Engineer: The target is a class II aldolase/adducin N-terminal domain-containing protein from Thermoplasmatales.

Target sequence: MLYEKERNIVLNACREMLKSNLTVGSWGNISLRTEDGNVVITPSGTNYSKSLPEDMVITDIEGTIIDGKMKPSSERLMHYKIYKNRHDVMAIVHTHSIYSSVLSVTDDRIPPITEDTAMLLGDGVNVSKYALTGTIELADYVVEGLGSNNATIMKNHGAVSVGTDMERAIVTSQVLEKSASIFITAKMLGRVNILPPEDVAKLRGLSENYLKQWKNWK

Starting minibinder sequence: SEEERERLLYALARANGRISQARGPRDVDRIIEIVRKAAEELARYSPEAAESLLSKGEKYEESGGDSEELKQEVLKALRSIIREVLSQ

Co-folded model of the target and the binder:
């Protein structure tokens, strides 16, 4: 099977996304950039809990199908645009998680509220401009909202998280959802304490050690 | 055979991905080697397509790897061939 290892990485990430309650059914999508510069992406309209490695689709970065029987995700243009803009990104996780979705309809950003927010998401997470799903316009807005960061919330839609590998992309997506939940709850209590920029900078420098500790916990 | 078809698709996919990642003239020797290797596998399937691919690769090499347009011609040829092999 062509790219069997990479197909399994994407499939296992889909199962983790469902297990972590980061999406419902077939909503959301995941991709991995291969070492040779191709893309492994989730298929369109498939129940990820029942998916098999052969259901994943191999494309080039322009969307030409190289291998796979299924239609690639309808949101694939967003994935390709991110990979073209960010050479360091090797994995992308797009979610429809509840707390990020609340912020997608209420706020313009998440500030740096906890140490793991600062470690993985730096100075905070932007909410990108709205555009219709599957369009080039949405892909452009997501790239803008993401910037050099590891995540963005997508206005009226969901969220995207990226990483230098799939583990980092998934952990970033989980920390994003946790950060969103905390921020919403703190606002409801009437007060949000934000980390000073100096401490955010120090915490960003510690992120590599945090990821190693997270692997051991799993 | 299906094994030969899969081997060809893998060779073409690797060539497409690695050439797409090339960042400048210093990669030209590596790209041409990738093109030649892919053309060797392709020649068993279509000698004419293999010759066309090699010709485009040689033009790119003659530019010193400094022509994005010639790189895109190589990539377009690879994508077209992948499409044809998939339709078999």
């Amino acid at each position: 099977m062509l790219y069997e290892k990479e197909r399994n990485i994407v499939l296992n990430a889909c199962r983790e996304m469902l297990k972590s309650n980061l999406t419902v059914g077939s909503w959301g999508n995941i991709s991995l950039r291969t070492e040779d510069g191709n893309v492994v992406i989730t298929p369109s309209g498939t129940n990820y809990s029942k998916s098999l490695p052969e259901d994943m689709v191999i494309t080039d970065i322009e969307g030409t199908i190289i291998d796979g029987k299924m239609k690639p995700s309808s949101e694939r243009l967003m994935h390709y645009k991110i990979y073209k803009n960010r050479h360091d990104v090797m994995a992308i996780v797009h979610t429809h998680s509840i707390y990020s979705s609340v912020l997608s309809v209420t706020d313009d950003r998440i500030p740096p509220i906890t140490e793991d927010t600062a470690m993985l998401l730096g100075d905070g997470v932007n909410v990108s401009k709205y555009a219709l799903t599957g369009t080039i316009e949405l892909a452009d807005y997501v790239v803008e909202g993401l910037g050099s960061n590891n995540a963005t919330i997508m206005k009226n839609h969901g969220a995207v998280s990226v990483g230098t590998d799939m583990e980092r992309a998934i952990v970033t997506s989980q920390v994003l959802e946790k950060s969103a939940s905390i921020f919403i709850t703190a606002k409801m209590l009437g007060r949000v304490n934000i980390l000073p920029p100096e401490d955010v900078a120090k915490l960003r420098g510690l992120s590599e050690n945090y990821l190693k500790q997270w692997k051991n916990w799993k | 055979s299906e094994e030969e078809r899969e081997r060809l698709l893998y060779a073409l996919a690797r060539a497409n991905g690695r050439i797409s990642q090339a960042r400048g003239p210093r990669d030209v020797d590596r790209i041409i080697e990738i093109v030649r290797k892919a053309a060797e596998e392709l020649a068993r399937y279509s000698p004419e397509a293999a010759e066309s691919l090699l010709s485009k690769g040689e033009k790119y090499e003659e530019s010193g790897g400094d022509s994005e347009e010639l790189k895109q011609e190589v990539l377009k040829a690879l994508r077209s061939i992948i499409r044809e092999v998939l339709s078999q």

Analyst: Every structure and binding outcome here is a prediction, with no experimental measurement behind it.

Engineer: What happens with E6R/N16D/L86Q? In the starting binder, our reference, Glu6 grazes target Met1 and Leu2, Asn16 hydrogen-bonds to target Asp60, and Leu86 rests on target Ile66.

Analyst: The variant is expected to reduce affinity, and it has no reliable binding pose. Asp16 would put a negative charge beside target Asp60, a plausible cause, though the three substitutions cannot be separated.

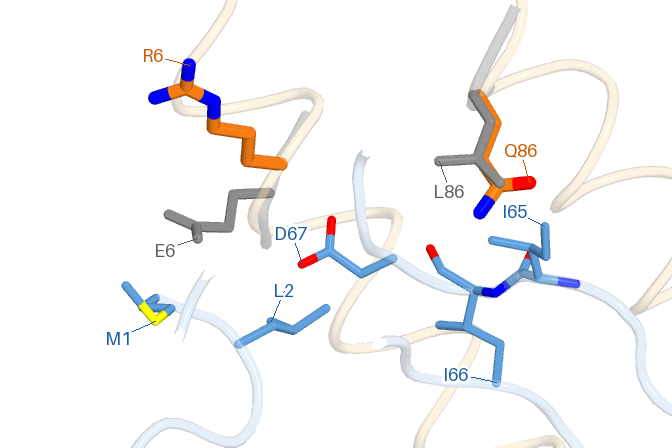
E6R and L86Q overlaid on the reference pose near target Met1, Leu2, Ile66 and Asp67, with old side chains gray, new ones orange and target residues blue. The close-ups each come from a single predicted structure, whose polar contacts are dashed; the text goes by what most predictions agree on, which may be fewer bonds.

Engineer: And N16H alone, replacing that hydrogen-bonding asparagine in helix 1?

Analyst: That is a predicted gain, and it becomes the reference. His16 lies against target Asp60 and Ile66, so the ring's broader surface may be worth more than the hydrogen bond. Binder Ala13 also reaches target Leu2, binder Ser20 meets target Asp60, and binder Gln21 trades contact with target Gly37 for a hydrogen bond to the backbone of target Asp36.

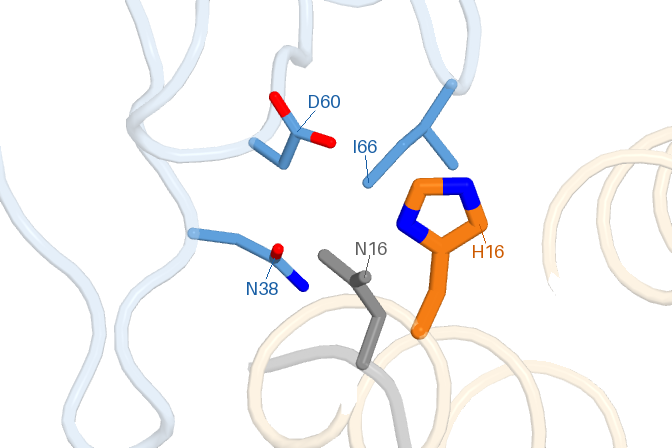
N16H with target Asn38, Asp60 and Ile66.

Engineer: Binder Tyr10, in the same helix, leans on target Tyr3. What does Y10M do?

Analyst: It is predicted to strengthen binding greatly, so we carry it forward. Met10 contacts target Leu2 as well as Tyr3. A flexible, nonpolar side chain probably fits against this hydrophobic pair better than a rigid ring.

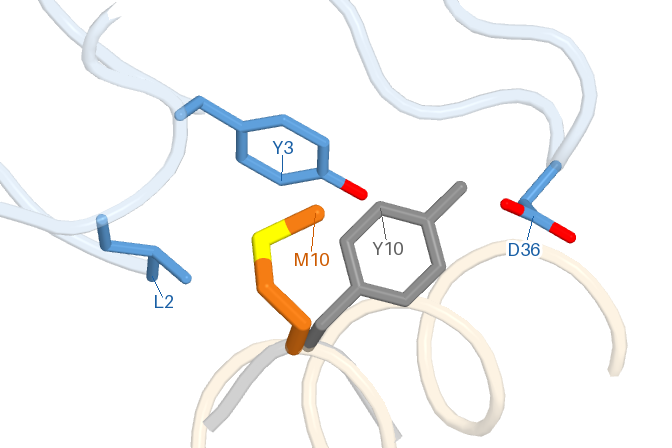
Y10M with target Leu2, Tyr3 and Asp36.

Engineer: How about L75K in helix 4, where the leucine has no lasting contact with the target?

Analyst: Predicted binding is about the same, and the reference stands. Lys75 forms a salt bridge with target Asp60, but binder Met10 loses target Leu2 and binder Gln21 loses its hydrogen bond. Those changes may cancel out.

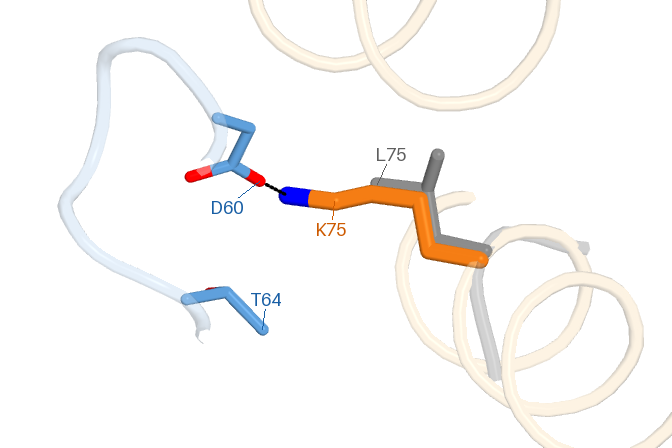
L75K with target Asp60 and Thr64.

Engineer: Binder Arg14 lies against target Asp36 and forms a salt bridge with it. What about R14K?

Analyst: It is expected neither to help nor to hurt, so Arg14 stays. Lys14 keeps the packing without the salt bridge, which suggests the bridge contributes little.

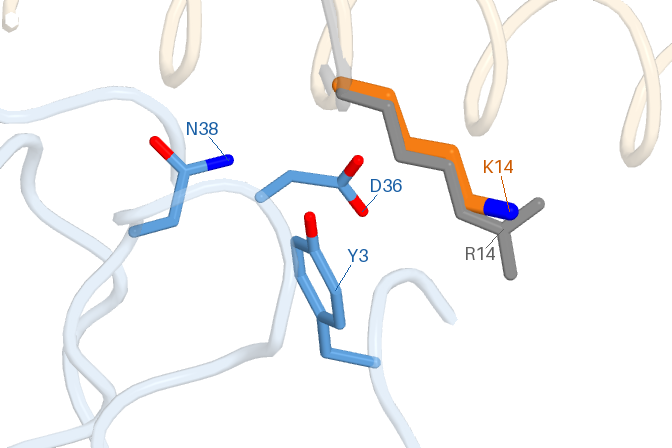
R14K with target Tyr3, Asp36 and Asn38.

Engineer: Then Q21E, at the helix 1 glutamine that hydrogen-bonds to the backbone of target Asp36?

Analyst: A large predicted loss, with no dependable pose, so we drop it. Glutamate lacks glutamine's side-chain hydrogen-bond donor and brings a negative charge toward an acidic loop on the target. Repulsion there is a likely explanation.

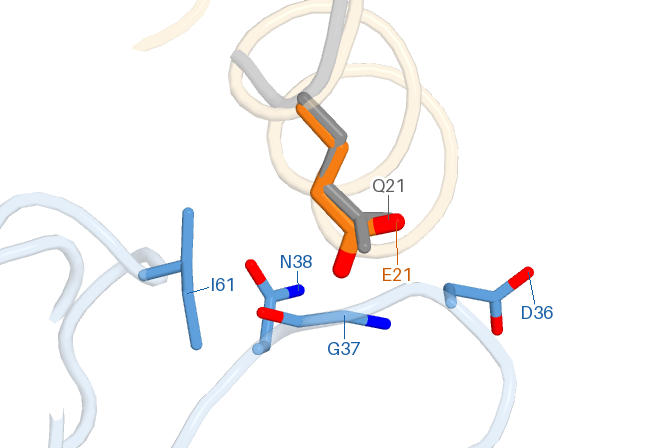
Q21E overlaid on the reference pose, with target Asp36, Gly37, Asn38 and Ile61.

Engineer: Binder Ile82 in helix 4 only brushes target Leu2 and Ile66. How does I82L fare?

Analyst: It is expected to reduce affinity sharply and is set aside. Leu82 does pack against target Ile66, while binder Gln21 gives up its hydrogen bond for contact with target Gly37. The contacts don't account for so large a loss. Perhaps isoleucine's branched shape helps seat the binder's helices.

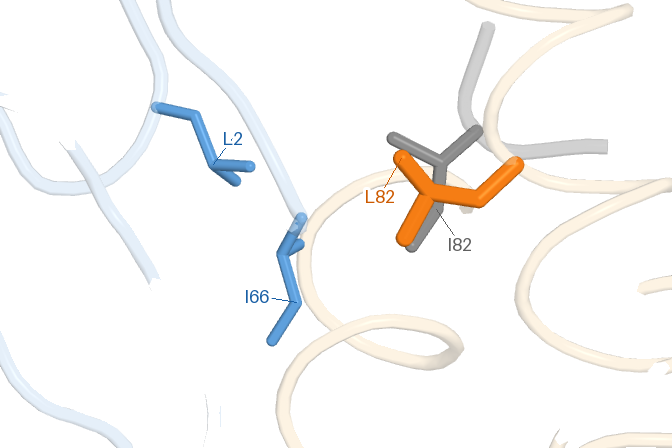
I82L with target Leu2 and Ile66.

Engineer: What about L9Q/R79Q/I82M? Along with Ile82, that changes binder Leu9, which skims target Leu2, and binder Arg79, which rests on target Thr64.

Analyst: This variant is predicted to weaken binding greatly, leaving the reference unchanged. Gln9 meets target Leu2, Gln79 hydrogen-bonds to the backbone of target Ile65, and Met82 meets target Ile66. However, binder Ala13 loses target Leu2, and binder Gln21 shifts as it does with I82L. Replacing Ile82 is a suspect, but this variant doesn't isolate it.

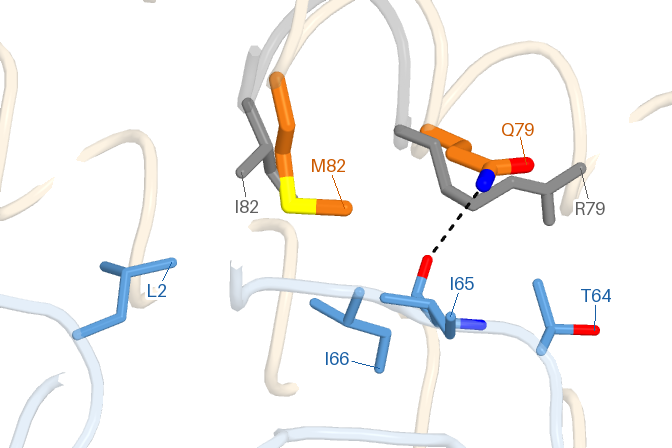
R79Q and I82M with target Leu2, Thr64, Ile65 and Ile66.

Engineer: Binder Arg18 in helix 1 packs against target Asp36, and their backbones share a hydrogen bond. What follows from R18W?

Analyst: It is expected to hurt, so we keep arginine. Trp18 preserves both contacts, although binder Arg14 loses its salt bridge. Since R14K tolerates losing that bridge, the likelier cost is swapping a positive charge for a bulky neutral ring beside target Glu35 and Asp36.

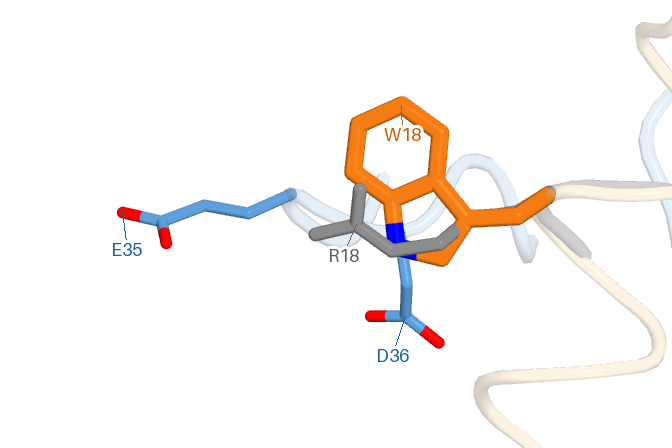
R18W with target Glu35 and Asp36.

Engineer: Suppose both of those arginines on target Asp36 change, in A13G/R14E/R18Q. Binder Ala13 touches target Leu2 and Tyr3, and its backbone hydrogen-bonds to target Asn38.

Analyst: The result is a large predicted loss with no credible pose, and it is discarded. Two positive charges vanish and a negative one appears by target Asp36, while glycine removes a packing methyl group and may loosen the helix. Any of these could contribute.

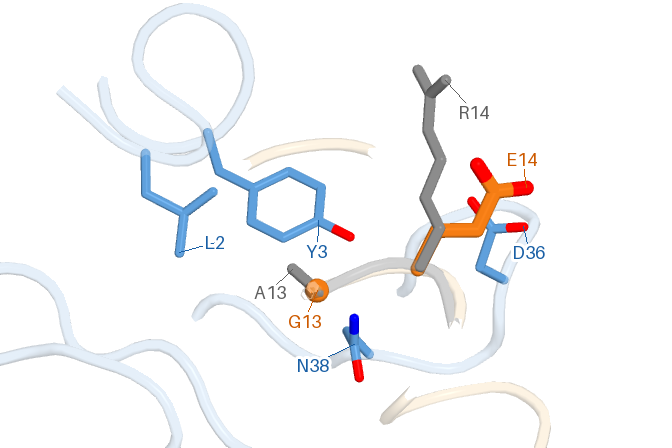
A13G and R14E overlaid on the reference pose, with target Leu2, Tyr3, Asp36 and Asn38.

Engineer: And A13S/R23K/R79S? Binder Ala13 and Arg79 have the contacts we've described, while Arg23 sits in a loop with no steady partner on the target.

Analyst: That is expected to reduce affinity, so the reference holds. The binder also docks differently: Ser13 grazes the area around target Pro111, Ser79 meets target Pro197, and Lys23 hydrogen-bonds to the backbone of target Asn85, close to the like charge of target Arg86. Losing the Ala13 or Arg79 packing may make the original site less attractive.

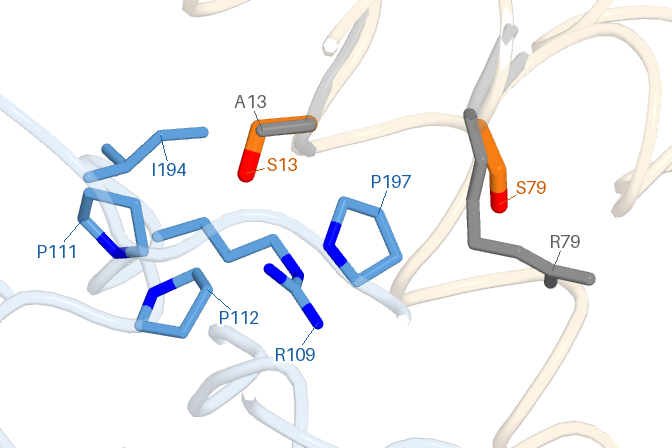
A13S and R79S, with the old binder overlaid on the new pose, near target Arg109, Pro111, Pro112, Ile194 and Pro197.

Engineer: In the reference, binder Leu86 near the end of helix 4 makes only glancing contact with target Asp67. What does L86K do?

Analyst: It is predicted to strengthen binding and becomes the new reference. Lys86 forms a salt bridge with target Asp67, apparently giving that carboxylate a more suitable neighbor than leucine. Binder Leu9 also settles onto target Leu2, and binder Glu6 no longer sits near the like-charged target Glu4.

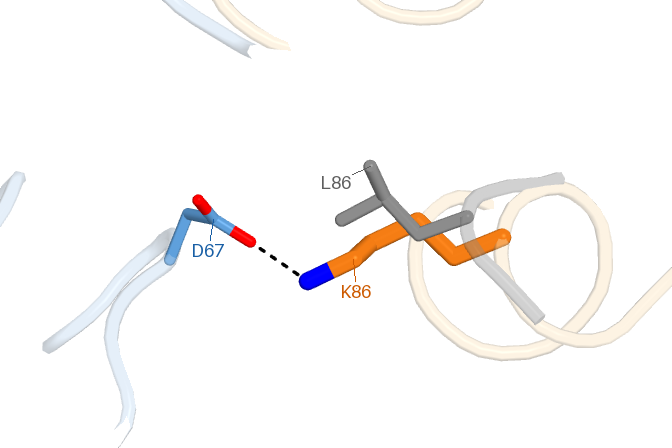
L86K with target Asp67.

Engineer: What of E68H, at a helix 4 glutamate with no regular target contact?

Analyst: No real change is predicted, and we don't adopt it. His68 also stays clear of the target, which probably explains the indifference.

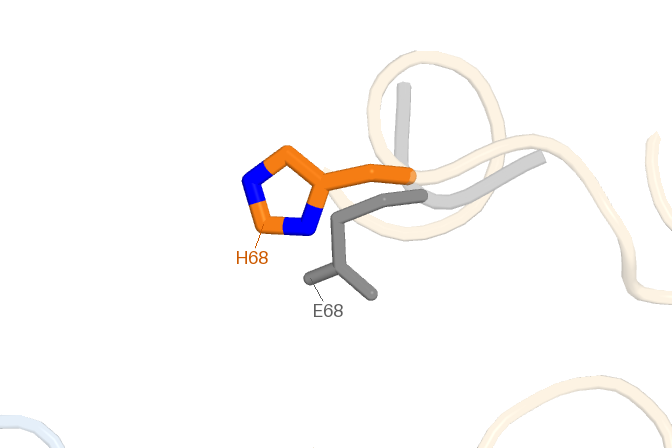
E68H, with no target residue near enough to draw.

Engineer: With Lys86 in place, binder Arg14 still packs and pairs with target Asp36. How does R14K behave now?

Analyst: Expected affinity is again about level, so the reference stays. Lys14 retains the packing and drops the salt bridge, suggesting that either long, basic side chain serves here.

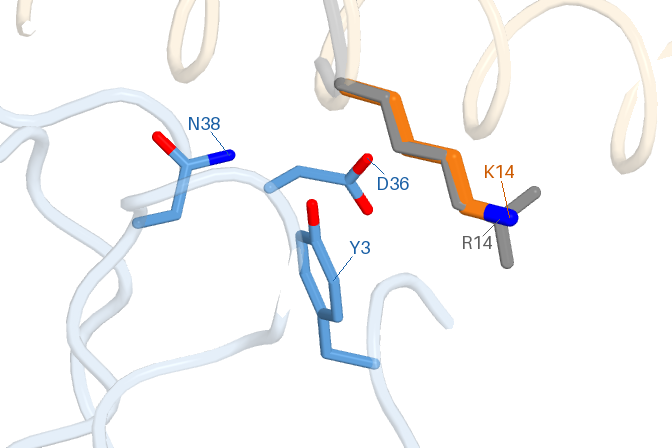
R14K with target Tyr3, Asp36 and Asn38.

Engineer: And that substitution within R14K/S20A/R26K? Binder Ser20 in helix 1 touches and hydrogen-bonds to target Asp60, while binder Arg26 in helix 2 has no stable target contact.

Analyst: Together they are expected to enhance affinity, and all three enter the reference. Lys14 rests on target Asp36, Ala20 rests on target Asp60 without the hydrogen bond, and Lys26 remains off the interface. R14K alone is neutral, so alanine's preference for helices is a reasonable guess at the cause, but no variant isolates S20A.

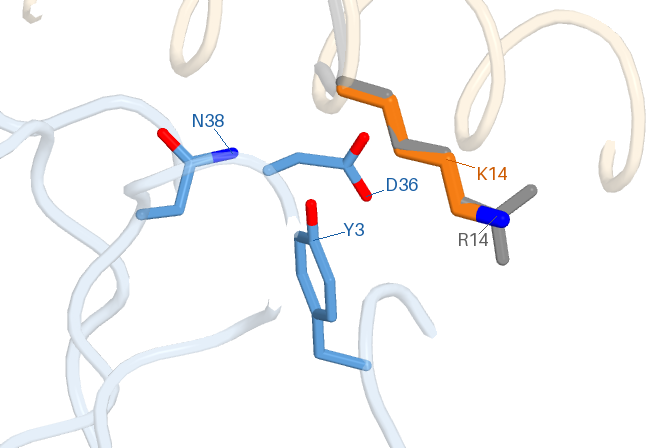
R14K with target Tyr3, Asp36 and Asn38.

Engineer: Binder Leu9 now packs against target Leu2. What happens with L9A?

Analyst: Predicted binding hardly moves, and we retain leucine. Ala9 only brushes target Leu2 and binder Ala13 loses its contact there, while binder Arg18 gains a salt bridge to target Asp36. The leucine's packing seems dispensable, or else the bridge compensates.

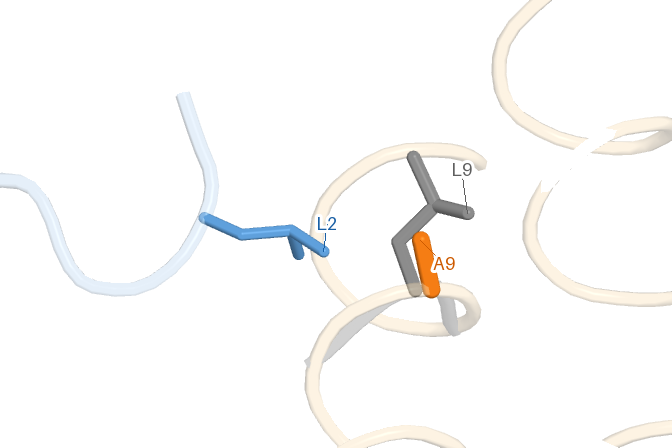
L9A with target Leu2.

Engineer: How about E2K/D29E/L75K? These binder positions lie in helices 1, 2 and 4, and none has a persistent target contact.

Analyst: That combination is a predicted loss and isn't kept. Lys2 and Glu29 stay off the interface, and Lys75 again pairs with target Asp60. Binder His16 even gains contact with target Thr64, and binder Arg18 and Gln21 gain polar contacts with target Asp36. None of this explains the outcome, a reminder that added contacts need not mean tighter predicted binding.

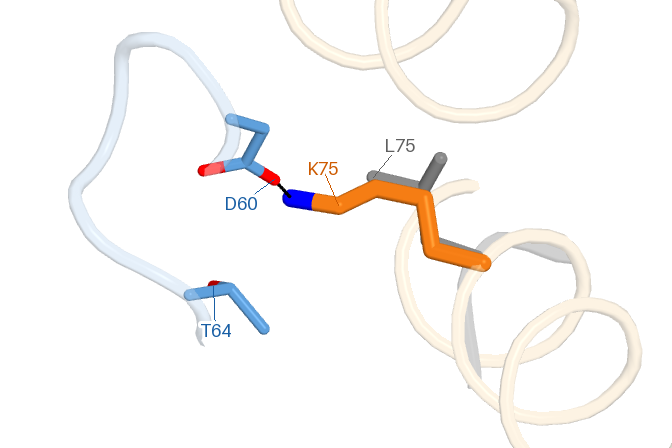
L75K with target Asp60 and Thr64.

Engineer: And Y45F, at a helix 2 tyrosine that doesn't consistently touch the target?

Analyst: It is expected to leave affinity much as it is, so Tyr45 remains. Phe45 is also away from the interface, where the missing hydroxyl presumably matters little.

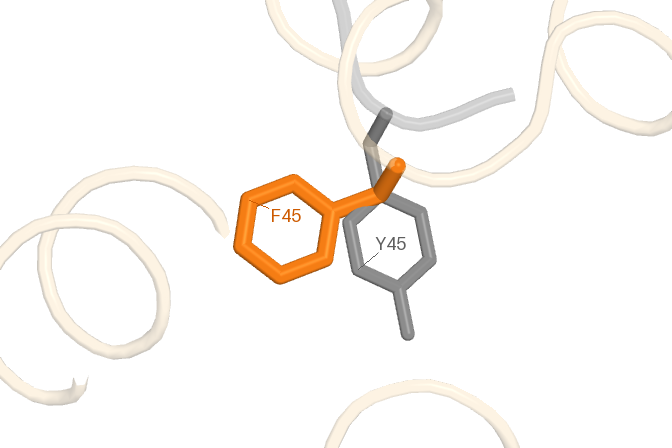
Y45F, with no target residue near enough to draw.

Engineer: Which design is best overall?

Analyst: The one carrying Y10M/R14K/N16H/S20A/R26K/L86K. It has a confidently modelled interface and a large predicted gain over the start.

Its sequence: SEEERERLLMALAKAHGRIAQARGPKDVDRIIEIVRKAAEELARYSPEAAESLLSKGEKYEESGGDSEELKQEVLKALRSIIREVKSQ

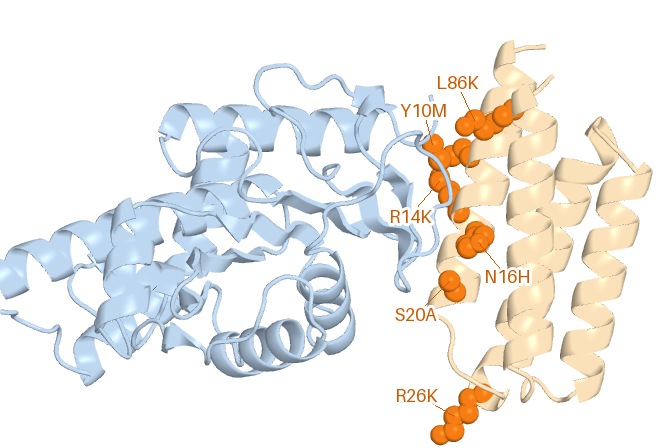
The whole final complex, with the target pale blue, the binder pale orange and side chains that differ from the start as orange spheres.

Engineer: So what does this target want from a binder?

Analyst: The predictions favor an interface carried by helix 1, with support from helix 4. Against target Leu2 and Tyr3 they favor flexible, nonpolar Met10, with small Ala13 alongside and more latitude at binder position 9. The backbones of binder Ala13 and Gly17 hydrogen-bond to target Asn38, and that of binder Arg18 to target Asp36.

Beside target Asp36, they favor arginine or lysine at binder position 14, arginine over tryptophan at 18, and neutral glutamine at 21. Binder His16 covers target Asp60 and Ile66, with Ala20 also against that aspartate. In helix 4, they favor keeping Ile82, retaining Arg79 on target Thr64, and placing Lys86 opposite target Asp67.

They argue against acidic side chains facing the target's aspartates, most clearly at binder position 21 and, from combined substitutions only, at 14 and 16. Replacing binder Ile82 or Ala13 looks risky, though the evidence for Ala13 also comes from combinations. Nor is every salt bridge rewarded: the one from binder Lys75 to target Asp60 brings no predicted gain.